The target is a contact-dependent growth inhibition system immunity protein from Sphingomonadaceae.

Target sequence: MRHRPLADVGKISFIAAMVAQKTDFGKTLEQLTGLRAGDPSDAPTELVEGILRSWKKPLNDLSNEEICDLVIQHDGYPFVLDLVFPKLETNPLFDGGHYPGDVLSVLIRADPEIWAERPQYKAALQSLYQRALHGSTDDVWGFRDSLGLPESGVQAN

Starting minibinder sequence: MKASEVVEKVLSLRKGDVLAVRLDGKKLFEVLRPPDGYRYVLILSIEPSEEVREMAKLPLNPEQVEEVVRRLLAEVGEVTVVTVNINYGIRR

The two are predicted to dock like this:
């Protein structure tokens, strides 16, 4: 009997942990949280209007841009994290409308408290980060710049 | 409000604030100071030149955001500005 490669076991465990979340992506953030978003027509800015609208849509119907805007605010957690991490597993350079890897770069910079309800997602960041860095130089440039990484690839704090 | 006053307000944004710029009620652009305080995010409401659109995709440092805002307002008269925190209107 041959041993399974360790890399294969690690990938399987990561995917299984990601799939185990219980968020119903057919629901809205209002439904999942029990909170109400204000009327989007009352919003003083387009960004706020978009956030209020996104709270009233099923998570499955959110655009990449809406997802990125929620992540920038760290809003709708942990449910938005449950939506986002499968997408990052598929492509760490997931593009929320600004540049490839914009969502991941925000999550890497995030305060530790956002992970309280989903600590396994913080643990996944290192692997996702390494996969993102293996993108082509052109594809990864914005991601690296957004993290303050030096041209030589020297580790940034 | 003139471009220099808009730039001053942009550079004074606190973490989590968004500033919206309008001309005659029409939305031009918005600037977000992200909650983590890292640079500025520009959100365009009208189609700009390709160069400005590409610049606006990346988080901008203070010098870059000043340059882009000045370019966006170069041939624009006085505008109106509204600043709010991005959590405005969410009931928790």
């Amino acid at each position: 009997m041959r041993h399974r490669p360790l890399a294969d076991v690690g990938k399987i465990s990561f995917i299984a942990a990601m799939v185990a979340q219980k968020t119903d992506f057919g629901k809205t953030l209002e439904q999942l949280t029990g909170l109400r978003a204000g009327d989007p027509s009352d919003a003083p800015t387009e960004l706020v209007e978009g956030i209020l609208r996104s709270w009233k849509k099923p998570l499955n119907d959110l655009s990449n841009e809406e997802i990125c805007d929620l992540v920038i605010q760290h809003d709708g957690y942990p449910f938005v994290l449950d939506l986002v991490f499968p997408k990052l597993e598929t492509n760490p350079l997931f593009d929320g409308g600004h540049y490839p890897g914009d969502v991941l770069s925000v999550l890497i910079r995030a305060d530790p408290e956002i992970w309280a309800e989903r600590p396994q997602y913080k643990a996944a960041l290192q692997s996702l980060y390494q996969r993102a860095l293996h993108g082509s130089t052109d594809d990864v440039w914005g991601f690296r710049d957004s993290l303050g990484l030096p041209e030589s690839g020297v580790q940034a704090n | 409000m003139k471009a220099s006053e808009v730039v001053e307000k942009v550079l004074s944004l606190r973490k989590g604030d968004v500033l919206a710029v309008r001309l005659d009620g029409k939305k031009l652009f918005e600037v977000l100071r992200p909650p983590d305080g890292y640079r500025y995010v520009l959100i365009l409401s009208i189609e700009p030149s390709e160069e400005v659109r590409e610049m606006a995709k990346l988080p901008l440092n203070p010098e870059q955001v000043e340059e882009v805002v000045r370019r966006l307002l170069a041939e624009v008269g006085e505008v109106t500005v509204v600043t709010v925190n991005i959590n405005y209107g969410i009931r928790r």

All structures here are predicted, and every verdict on binding rests on a computed assessment of their interfaces, not on measurement.

What does R92M do at the binder's last residue, where arginine only grazes the target's L35? The variant is a poorer predicted binder than its parent, the best design so far. Methionine brushes the target's L35 and R36 without settling against either, so the charge is apparently given up for little in return.

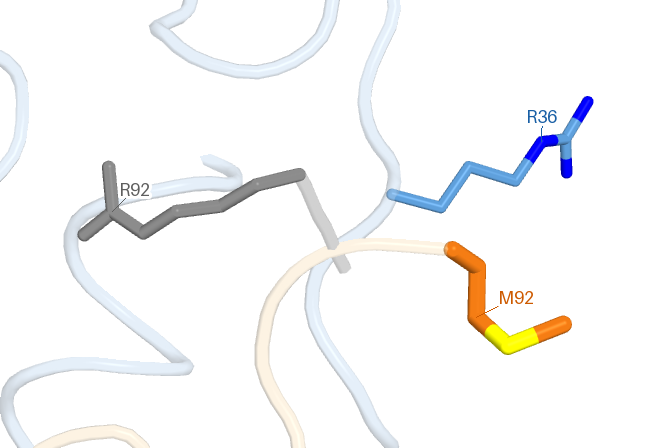
R92M beside the target's R36, with the old binder laid onto the new pose, the old side chain in gray, the new one in orange and target residues in blue. Only one of the repeated predictions is pictured each time, with dashes for its possible hydrogen bonds; the description keeps to bonds found in a majority of the models.

How does A20F fare in the binder's first strand, where alanine rests against the target's T45? The calculation strongly disfavors it and finds no reliable binding arrangement. A phenyl ring probably needs more room than this close approach allows.

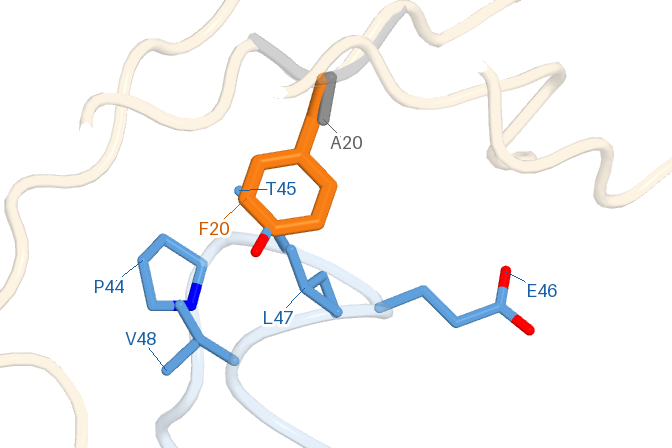
A20F laid onto the parent's pose, with target residues P44 through V48.

What comes of S45K, at a binder loop serine that hydrogen-bonds to the target's E46? This variant is predicted to bind better and becomes the parent. Lysine lies along E46 and forms a salt bridge with it. The binder's E30 is no longer close to that like charge, and its L58 gains contact with the target's D145. A positive side chain plausibly suits a spot where two acids otherwise meet.

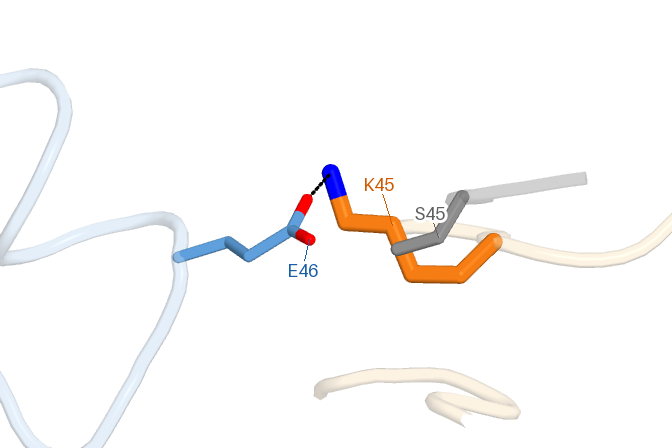
S45K with the target's E46.

What about E30D in the binder's second strand, where glutamate lies against the target's T45 and E46 and hydrogen-bonds to the backbone of E46 and L47? It is a much poorer predicted binder, with no trustworthy placement on the target. Aspartate keeps the charge but is one carbon shorter, and may not reach those backbone groups.

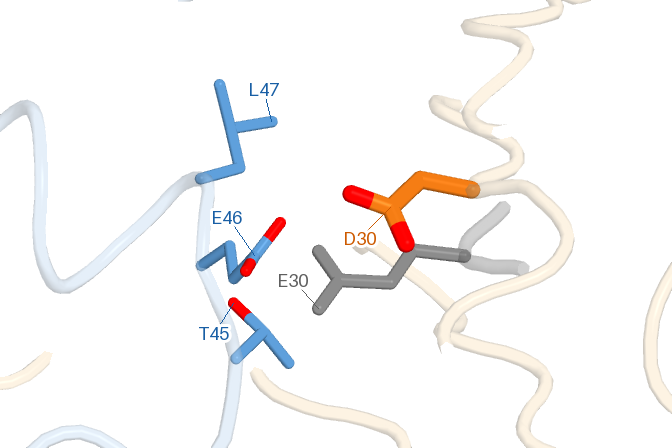
E30D with the target's T45, E46 and L47.

And E30N, which puts a neutral amide in place of that same backbone-binding glutamate? The variant is predicted to bind far worse, and its position on the target is uncertain. Asparagine can form hydrogen bonds, but it is both short and uncharged, and so is probably a weak partner for backbone NH groups at the start of a target helix.

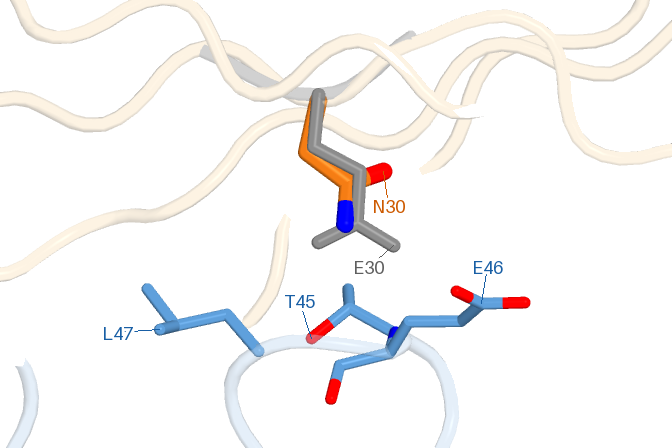
E30N laid onto the parent's pose, with the target's T45, E46 and L47.

How does the complex respond to R39E, at a binder loop arginine that forms a salt bridge with the target's D145? The replacement is predicted to destabilize it greatly, and no dependable model of the complex emerges. Reversing the charge would remove the bridge and set one acid facing another.

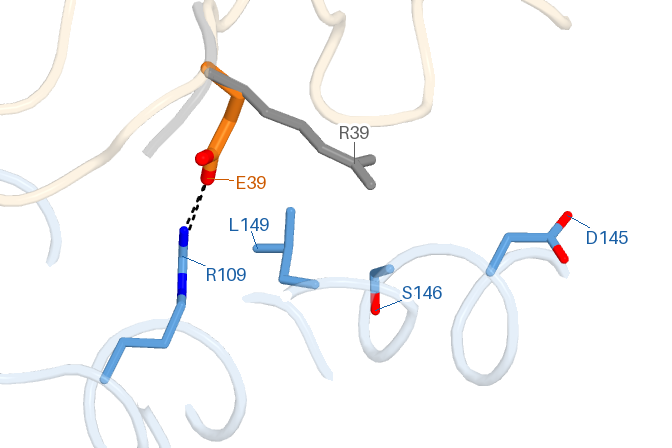
R39E with the target's R109, D145, S146 and L149.

What happens with I90T, near the binder's end, where isoleucine nestles against L52 and W55 on a target helix? It is heavily disfavored by the calculation. Threonine makes only glancing contact with the target's L52, W55 and D75, and the binder's R91 loses its backbone hydrogen bond to the target's R36. A smaller, polar side chain seems unable to fill this hydrophobic patch and anchor the tail.

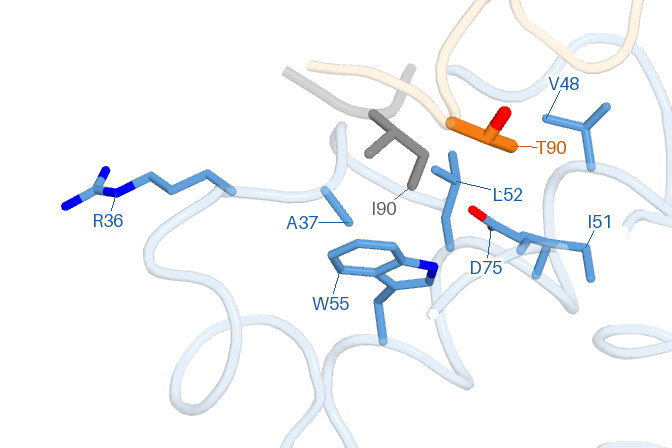
I90T with the target's R36, A37, V48, I51, L52, W55 and D75.

Where does R39K lead, with lysine replacing the arginine paired with the target's D145? The result is a far poorer predicted binder, even though lysine keeps the salt bridge. The binder's L58 loses contact with D145, and its E30 again sits near the target's E46. Charge alone appears insufficient, and arginine's reach and broad hydrogen-bonding group may be what this site needs.

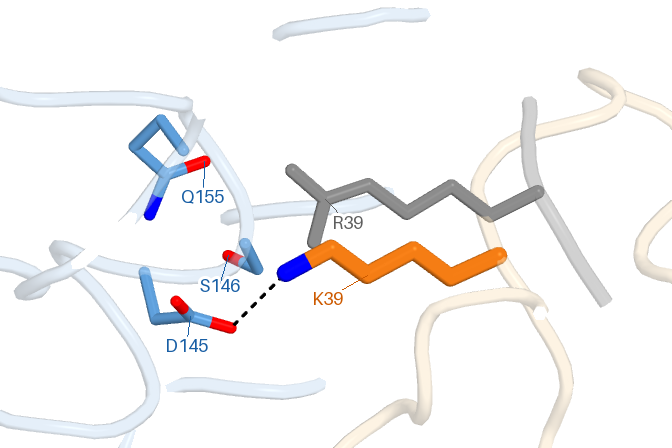
R39K with the target's D145, S146 and Q155.

What of E30M, a nonpolar replacement for the glutamate that binds the backbone of the target's E46 and L47? Predicted binding is much worse, with no convincing docked structure. Methionine has the length but no carboxylate to accept those hydrogen bonds. Together with aspartate and asparagine, it suggests that both reach and polar chemistry matter here.

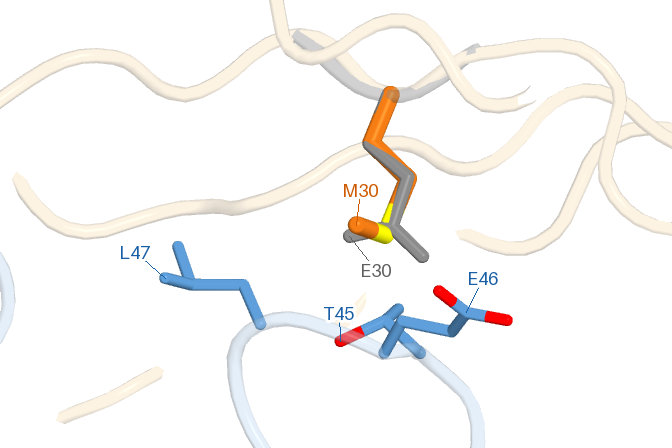
E30M laid onto the parent's pose, with the target's T45, E46 and L47.

How does I86M play out in the binder's final loop, where isoleucine leans on the target's Q73? The calculation disfavors it by a wide margin. Methionine keeps that contact and adds the target's L47, so the contacts do not explain the result. Isoleucine's stiffer, branched shape may help hold the loop.

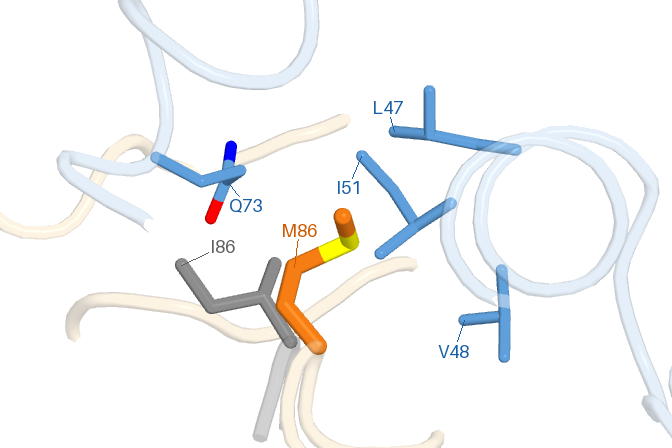
I86M with the target's L47, V48, I51 and Q73.

What follows from P35R, at a binder loop proline that also sits against the target's Q73? The complex is predicted to be greatly destabilized. Yet arginine makes backbone hydrogen bonds with the target's I72 and Q73 and lies against Q73 and H74, while the binder's P34 and I86 gain contacts with the target's I72 and I51, respectively. The binder's Y38 loses its hydrogen bond to the target's S146 backbone. Proline's rigidity may be worth more than the added contacts.

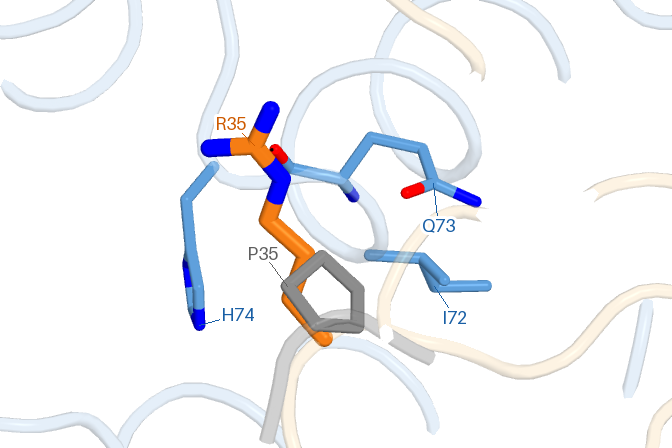
P35R with the target's I72, Q73 and H74.

What is the effect of R91E, where the binder's tail makes a backbone-to-backbone hydrogen bond with the target's R36? The variant is favored by the calculation and is the new parent, carrying S45K with it. Glutamate keeps the bond and also settles against R36, and the binder's Y88 gains a hydrogen bond to the target's D42 backbone. An acid is probably a better neighbor for R36 than another arginine, although no salt bridge appears.

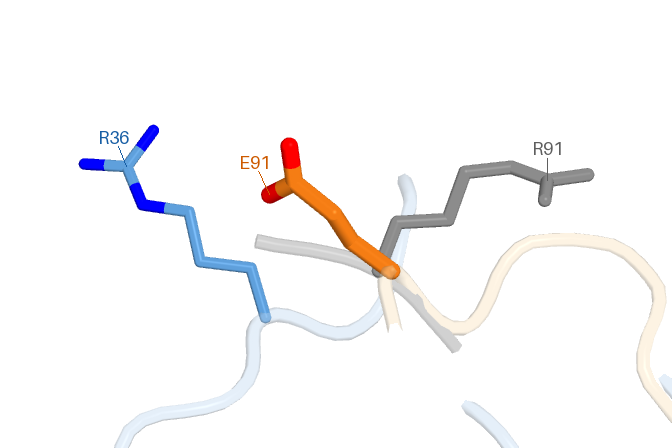
R91E with the target's R36.

What does L42Y bring to the binder's third strand, where leucine has no consistent contact with the target? It is predicted to bind worse. Tyrosine reaches the target's I72, but the binder's D36 and R39 lose their salt bridges to the target's R109 and D145, and its I43 leaves the target's L47. The bulkier ring may shift the binder enough to break those charge pairs.

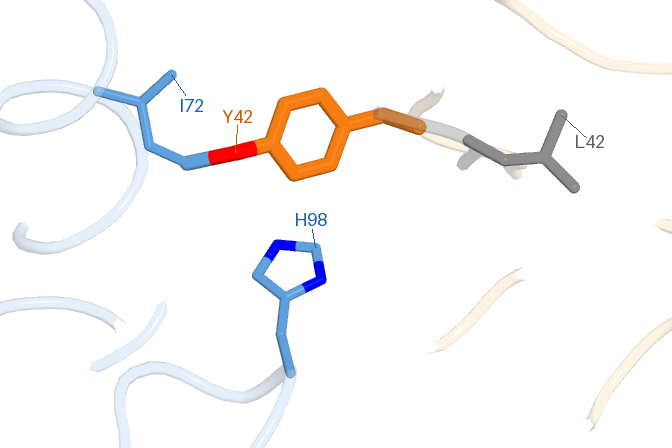
L42Y with the target's I72 and H98.

How does N85I turn out in the binder's fourth strand, where asparagine just skims the target's V48? The variant is a far poorer predicted binder and cannot be placed on the target with any certainty. So faint a contact does not account for this, and asparagine may instead help shape the binder's following loop.

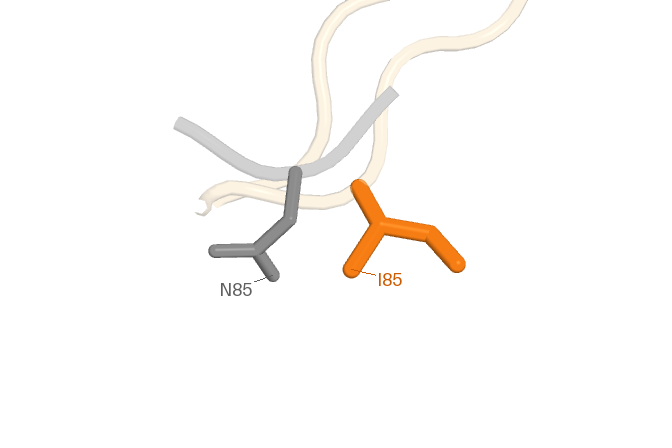
N85I, with no target residue close enough to be drawn.

What about I43N in the binder's third strand, where isoleucine presses on the target's L47? This replacement is predicted to stabilize the complex and is kept. Asparagine gives up L47 and only brushes the target's H98. The binder's Y38 gains a hydrogen bond to the target's G148 backbone, while its Y88 loses the one to the target's D42. This exchange offers no clear explanation, though a small change in how the binder sits may contribute.

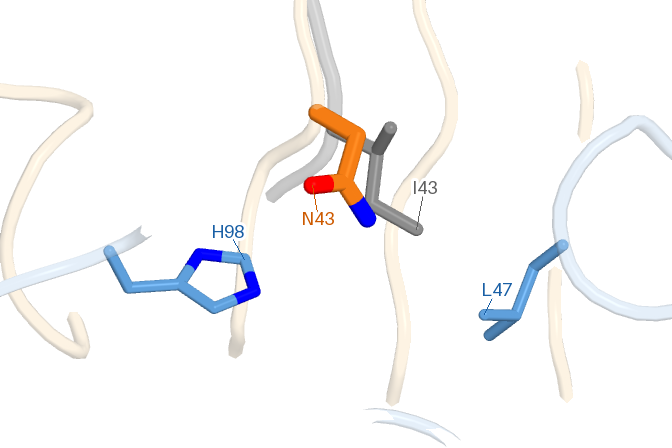
I43N with the target's L47 and H98.

Which design comes out best overall? It carries I43N+S45K+R91E and is predicted to bind far better than the starting design, with a confidently modelled interface.

Final sequence: MKASEVVEKVLSLRKGDVLAVRLDGKKLFEVLRPPDGYRYVLNLKIEPSEEVREMAKLPLNPEQVEEVVRRLLAEVGEVTVVTVNINYGIER

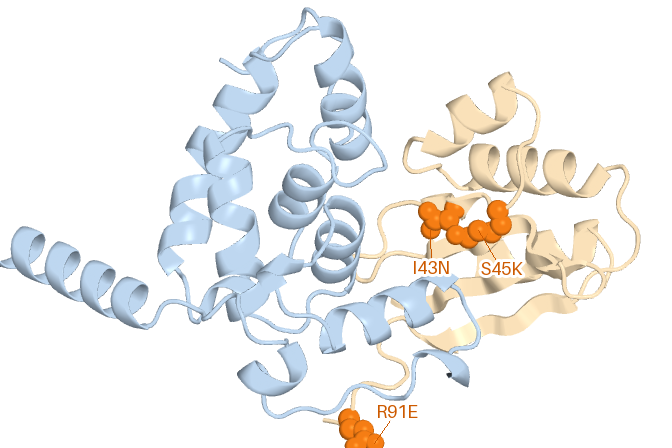
The whole final complex, with the target in pale blue, the binder in pale orange and the side chains that differ from the start as orange spheres.

So what does this target want from a binder? Around the target's T45, E46 and L47, the predictions favor a small residue at binder position 20, glutamate at 30 to bind the backbone, and lysine at 45 to pair with E46. They favor arginine at binder position 39 for the target's D145, and an acid at 91 beside the target's R36. Isoleucine is preferred at binder position 90, against the target's L52 and W55, and at 86, which in the final model meets the target's L47, I51, I72 and Q73. Proline at 35 and asparagine at 43 and 85 are also preferred, perhaps for shape more than contact. The binder's D36, Y38, L58 and Y88 contribute to the modelled interface too, but are untested by replacement.

The predictions disfavor aromatic bulk at binder positions 20 and 42, a small polar residue at 90, and methionine in place of arginine at 92. They also warn against trusting a swap because it looks conservative, as E30D, R39K and I86M do, or because it adds contacts, as P35R does.